# Designing a nanobody against UPF0180 protein BA_1413/GBAA_1413/BAS1304

Target sequence: MRIKARIGVENSLTDVQQALKQQGHEVVTLNSEQDAQGCDCCVVTGQDSNMMGIADASIKGSVITAHGLTTDDICQQVESRT

Starting nanobody, numbered sequentially along the chain: QVQLVESGGGLVQAGGSLRLSCAASESFSGIRIMGWFRQAPGPEREFVATIILSDGKTYYRNSVKGRFTISRDNAKNTVYLQMNNMKPEDTAVYYCAALYKDSKHPGVLELYWGQGTQVTVSS

The predicted pose of the binder on its target:
């Protein structure tokens, strides 16, 4: 059974945002760590972001870093964690 | 699995100092960021300080800037929180936290917590 998840995604990761929406997820744009509240997990670039604060605010206490991963890789990690 | 052990908590008079330590028990190579949070009696755990282990950049909650210093000793797999000019409002359980890279899940960093250490500031 697939359940729609609430995924925080940094503003710059537009391809990831689009792909997750197409999979039926609710996508929340991360402009601050407070935006991660209520998100099942968060996807960040891994550069200069406050990853500790984002992880703490998210439900599962984790972040997915996009650096070095394709959009398909990221979506796969999101699905395996939701 | 990473385990975090805090020490150095206790009772201190206002204006005094304490130094907290947090040692990672077995592996430091997967830890990207370490930091300190605190939870007072009441609703919410709050951010105190973080340090990025690769370059030593630090970030602080505004209310502790100038009084608290986070530092690292990579040889001992340990981070420290030096707390000076302490105030009653600093009374809380202080938690060490780490973002750890799991080699089995590409790109994923998971947040790990220590057990907490009580800090009490009396007036």
């Amino acid at each position: 059974m697939r359940i729609k998840a609430r995924i925080g995604v940094e503003n710059s990761l537009t391809d990831v945002q689009q792909a997750l929406k197409q999979q039926g997820h609710e996508v929340v744009t991360l402009n601050s760590e407070q935006d991660a509240q209520g998100c099942d997990c968060c996807v960040v670039t891994g550069q200069d972001s406050n990853m500790m604060g984002i992880a703490d605010a998210s439900i599962k206490g984790s972040v997915i870093t996009a650096h070095g991963l394709t959009t398909d890789d990221i979506c796969q990690q999101v699905e395996s964690r939701t | 699995q990473v385990q975090l052990v805090e020490s150095g908590g206790g009772l201190v008079q206002a204006g005094g100092s304490l130094r907290l330590s947090c040692a990672a028990s077995e592996s430091f190579s997967g830890i990207r960021i370490m930091g300190w949070f605190r939870q007072a009696p009441g609703p919410e755990r709050e951010f105190v300080a973080t340090i990025i282990l690769s370059d030593g950049k630090t970030y602080y909650r505004n209310s502790v800037k100038g009084r608290f210093t986070i530092s690292r000793d990579n040889a001992k797999n340990t981070v420290y929180l030096q707390m000076n000019n302490m105030k009653p409002e600093d009374t809380a359980v202080y938690y060490c936290a780490a973002l750890y890279k799991d080699s089995k899940h590409p790109g994923v960093l998971e947040l790990y917590w220590g057990q907490g250490t009580q800090v009490t500031v009396s007036s």

All structures and effects on binding described here are computed predictions, not laboratory measurements.

## 1. His105→Leu

Problem: The starting binder is our first reference, the design to beat. Would swapping it for the His105→Leu variant improve predicted binding?

Solution: No, it is a lateral change, and the reference stays. In CDR3, histidine only grazes target Gln77, whereas leucine packs against it. Binder Arg45 also gains a salt bridge to target Asp56, but these contacts bring no clear benefit.

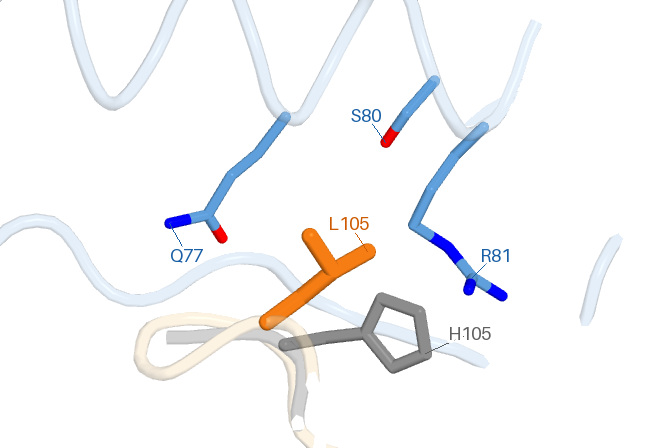
His105→Leu beside target Gln77, Ser80 and Arg81, with the old side chain gray, the new one orange and target residues blue. The close-ups each come from a single predicted structure, whose polar contacts are dashed; only those that persist from model to model count as bonds in the text.

## 2. Glu110→Tyr

Problem: Does Glu110→Tyr help or harm predicted binding?

Solution: It harms it greatly and is dropped. The CDR3 glutamate forms a salt bridge with target Arg81, and with tyrosine the binder cannot be placed reliably. Losing the charge pair is a likely cause, though the ring's bulk may contribute.

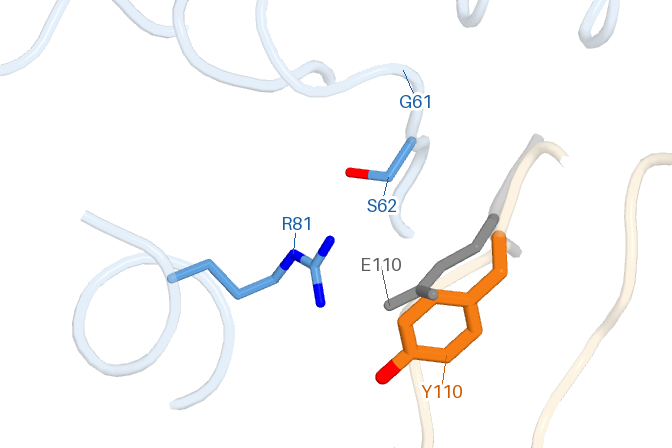
Glu110→Tyr laid onto the reference pose, with target Gly61, Ser62 and Arg81.

## 3. Ile33→Met

Problem: What does Ile33→Met do to the modelled interaction?

Solution: It tightens it, and this variant becomes the reference. Both residues pack from CDR1 against target Met51 and Met52, but flexible, unbranched methionine may fit that nonpolar pair better. A salt bridge also appears between binder Arg45 and target Asp56, although it brought no clear gain in variant 1.

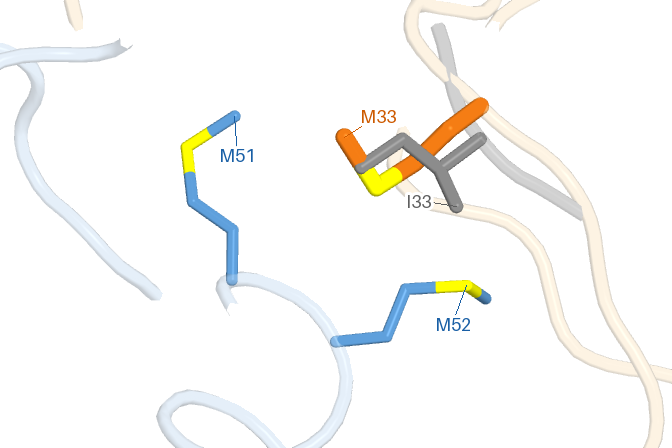
Ile33→Met with target Met51 and Met52.

## 4. Leu109→Phe

Problem: Does Leu109→Phe weaken predicted binding?

Solution: No, it looks unaffected, and leucine stays. This CDR3 leucine rests against target Met51, Val63 and Thr65. Phenylalanine keeps the backbone hydrogen bond to Val63 but packs only against Thr65. New contacts, from binder Glu110 to target Ser62 and binder Leu111 to target Met52, may compensate.

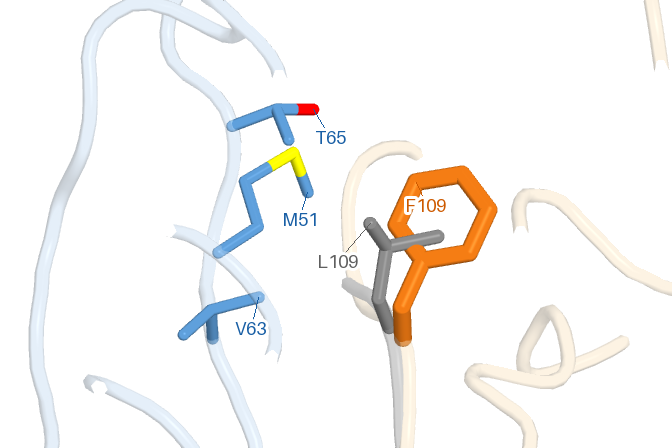
Leu109→Phe with target Met51, Val63 and Thr65.

## 5. Gly107→Asn

Problem: Does Gly107→Asn reduce computed binding?

Solution: No, it increases it greatly, and the mutation joins Met33 in the new reference. The CDR3 glycine hydrogen-bonds to target Thr65 through its backbone. Asparagine keeps those bonds while its side chain bonds to the Thr65 backbone and target Gln77, and packs against target Leu69. The short amide probably secures a loop already well placed to reach these partners.

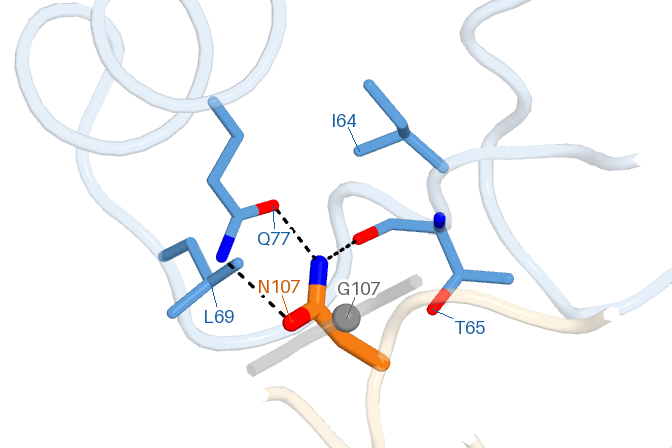
Gly107→Asn with target Ile64, Thr65, Leu69 and Gln77.

## 6. Leu99→Phe

Problem: What outcome would you anticipate from Leu99→Phe?

Solution: A steep decline in predicted binding, so leucine stays. From CDR3, it contacts target Met51 and Met52, whereas phenylalanine meets Met51 and Val63. The pose shifts, taking binder Met33 and Phe37 off Met52 and binder Arg32 off Met51. Despite new contacts elsewhere, the ring seems too bulky for this cluster.

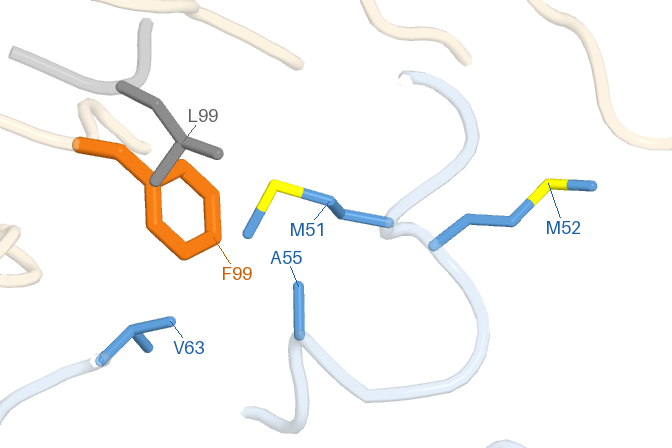
Leu99→Phe with target Met51, Met52, Ala55 and Val63.

## 7. His105→Leu

Problem: Would adding His105→Leu to the current reference improve predicted binding?

Solution: No, it is a setback, and histidine stays. Leucine again turns a glancing contact with target Gln77 into packing. Now, however, binder Asn107 loses its hydrogen bond to Gln77, while gaining others to target Thr65 and the His67 backbone. The two binder residues may compete for Gln77, which would explain why a once neutral mutation now carries a cost.

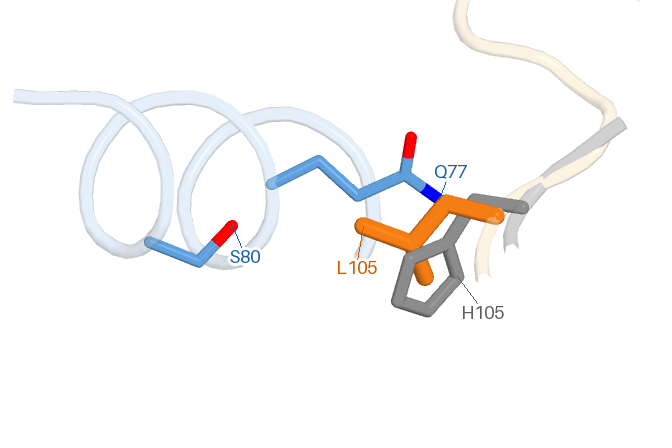
His105→Leu with target Gln77 and Ser80.

## 8. Gly35→Leu

Problem: Is Gly35→Leu expected to help or harm binding?

Solution: It harms predicted binding badly and is discarded. The CDR1 glycine lies just within reach of target Met52. Leucine instead meets target Ala55 in a shifted pose, where binder Met33 and Phe37 lose Met52 and binder Tyr59 loses target Ser49. Binder Asp55 also nears the like-charged target Asp48. The added side chain probably takes space that Met52 needs.

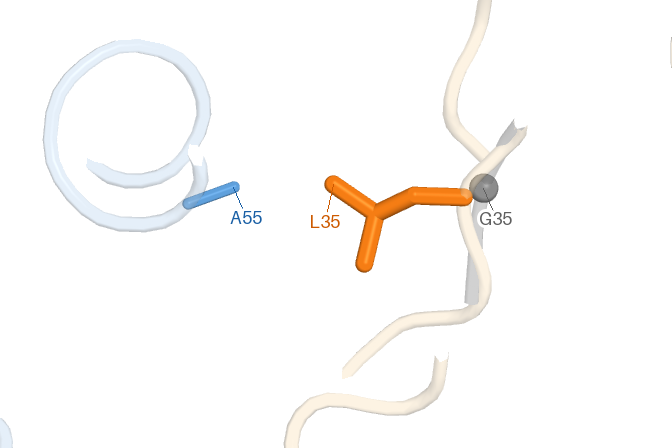
Gly35→Leu with target Ala55, the old binder laid onto the new pose.

## 9. Lys57→Arg

Problem: What does Lys57→Arg do to the interaction?

Solution: Nothing notable; the modelled interaction holds, and the reference is unchanged. Neither positively charged side chain makes a lasting target contact from this CDR2 position.

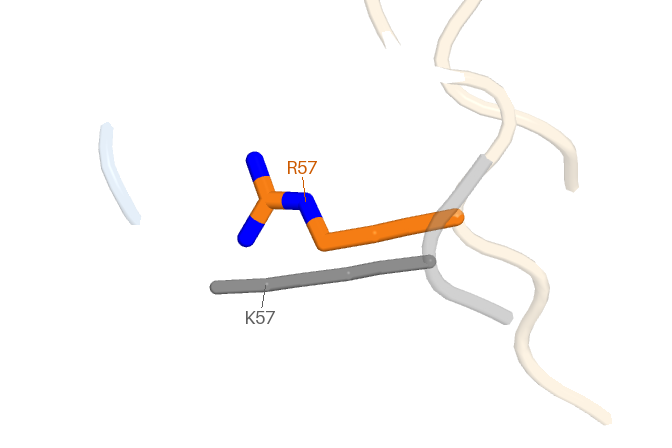
Lys57→Arg, with no target residue close enough to draw.

## 10. Tyr59→Leu

Problem: Does Tyr59→Leu weaken binding?

Solution: No, predicted binding looks much the same, and tyrosine stays. Its ring in CDR2 lies against target Ser49, which leucine only brushes. Binder Met33 loses target Met52, while binder Leu111 gains packing against target Gly61. The Ser49 contact appears to contribute little.

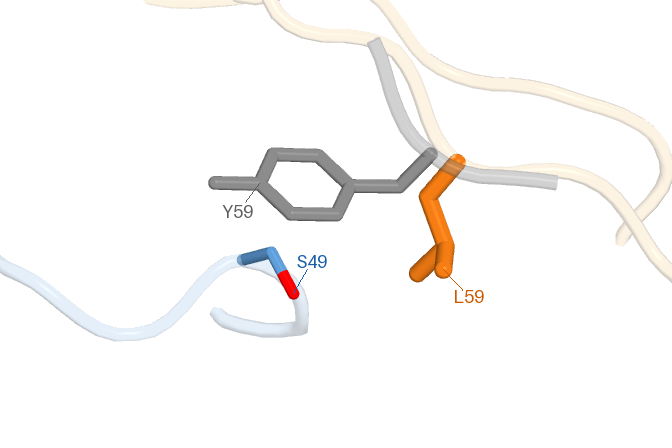
Tyr59→Leu with target Ser49.

## 11. Ala98→Leu

Problem: Does Ala98→Leu reduce binding to the target?

Solution: No, computed binding holds, and the reference stands. Both residues only skim target Met52 from CDR3, so the extra nonpolar bulk adds no real packing at the interface.

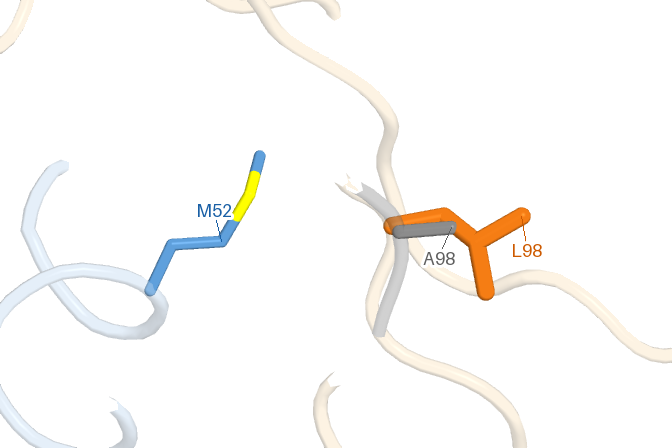
Ala98→Leu with target Met52.

## 12. Leu99→Tyr

Problem: If you try Leu99→Tyr, what do you expect?

Solution: A large decline in predicted binding, so the variant is dropped. Tyrosine trades leucine's contacts with target Met51 and Met52 for target Val63. The pose moves and other contacts form, but binder Phe37 leaves Met52, and binder Arg32 loses both Met51 and its hydrogen bond to the target Gly46 backbone. Since phenylalanine also fares poorly, the ring is a likelier cause than the hydroxyl.

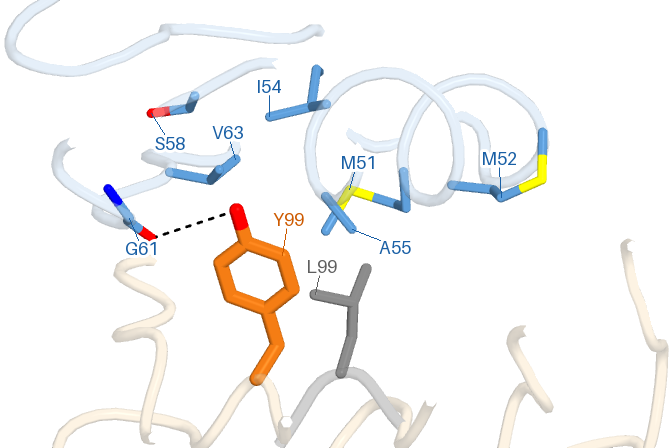
Leu99→Tyr with nearby target residues including Met51, Met52, Ala55 and Val63.

## 13. Gly35→Arg

Problem: Would replacing the reference with the Gly35→Arg variant improve predicted binding?

Solution: No, it is a major setback, and glycine stays. Where glycine sits lightly beside target Met52, arginine yields no dependable pose, so there are no new contacts to interpret. A long, charged side chain presumably suits this tight, nonpolar spot poorly.

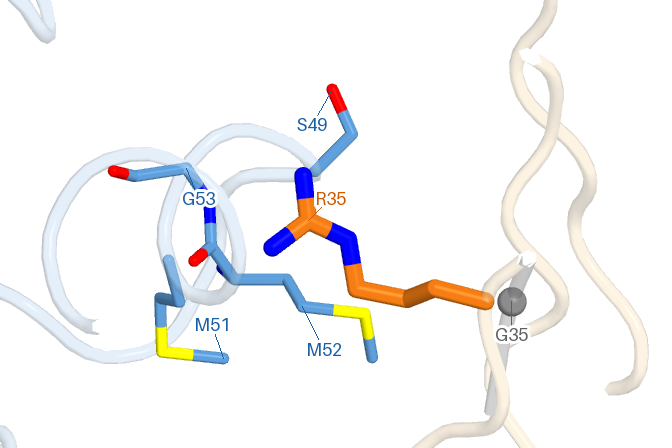
Gly35→Arg laid onto the reference pose, with target Ser49, Met51, Met52 and Gly53.

## 14. Tyr59→Thr

Problem: Does Tyr59→Thr help or harm modelled binding?

Solution: Neither, really, so the reference remains. Small, polar threonine gives up most of tyrosine's contact with target Ser49, again suggesting that this packing is dispensable.

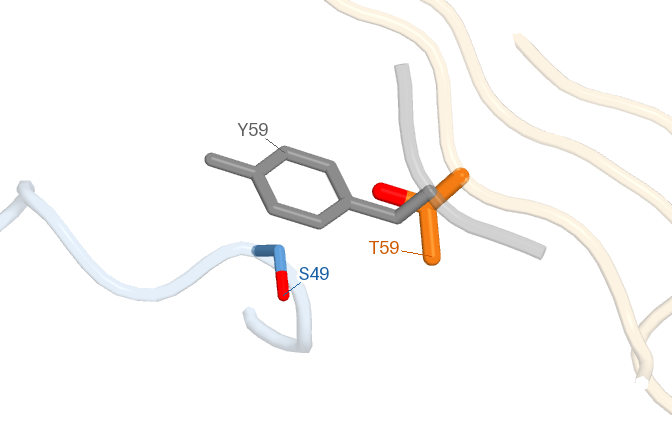
Tyr59→Thr with target Ser49.

## 15. Glu110→Tyr

Problem: What does Glu110→Tyr do to the interaction now that the binder carries Met33 and Asn107?

Solution: It loosens the predicted interaction severely, and glutamate stays. Neutral tyrosine cannot replace the salt bridge to target Arg81, and again no convincing complex emerges. The gains elsewhere apparently cannot cover this loss.

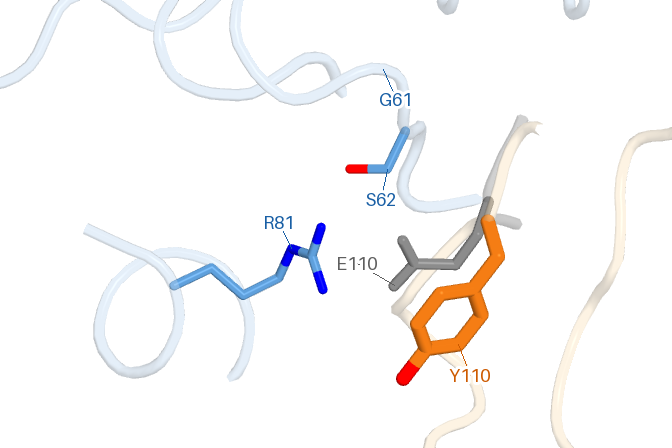
Glu110→Tyr superposed on the reference pose, with target Gly61, Ser62 and Arg81.

## 16. Gly35→Lys

Problem: Does Gly35→Lys weaken predicted binding?

Solution: Yes, sharply, and it is not kept. Glycine's faint contact with target Met52 gives way to a complex too uncertain to read. Charge may play a part, but uncharged leucine also does badly here, making size the simplest shared explanation.

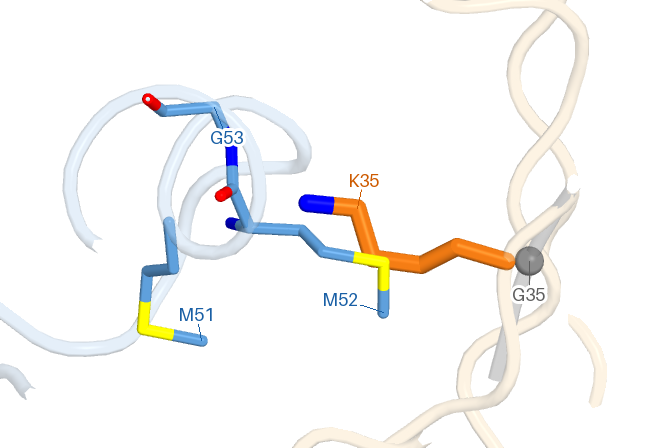
Gly35→Lys laid onto the reference pose, with target Met51, Met52 and Gly53.

## What this target wants from a binder

The best design carries Ile33→Met/Gly107→Asn: QVQLVESGGGLVQAGGSLRLSCAASESFSGIRMMGWFRQAPGPEREFVATIILSDGKTYYRNSVKGRFTISRDNAKNTVYLQMNNMKPEDTAVYYCAALYKDSKHPNVLELYWGQGTQVTVSS

It is predicted to bind far better than the starting nanobody, with moderate confidence in the modelled interface.

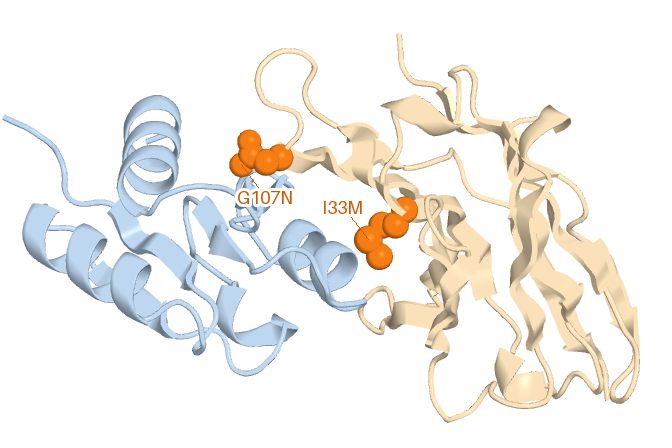
The final complex, with the target pale blue, the binder pale orange and the Ile33→Met/Gly107→Asn side chains as orange spheres.

The predictions favor a snug nonpolar cluster around target Met51 and Met52, built from binder Met33, Phe37 and Leu99. Methionine does better than isoleucine at 33, and glycine at 35 appears to leave necessary room.

They also favor a CDR3 whose backbone at 107, 109 and 111 pairs with target Thr65, Val63 and Gly61, respectively. Along this stretch, the binder is best served by asparagine at 107 for extra hydrogen bonds and glutamate at 110 opposite target Arg81, while either leucine or phenylalanine suits 109. Binder Arg32, Leu111 and Trp113 make further contacts but, like Phe37, remain untested by mutation.

Binder positions 57, 59 and 98 tolerate the mutations tried without benefiting. The predictions argue against aromatic rings at 99, bulky side chains at 35, tyrosine in place of the charge at 110, and leucine at 105 once Asn107 is present.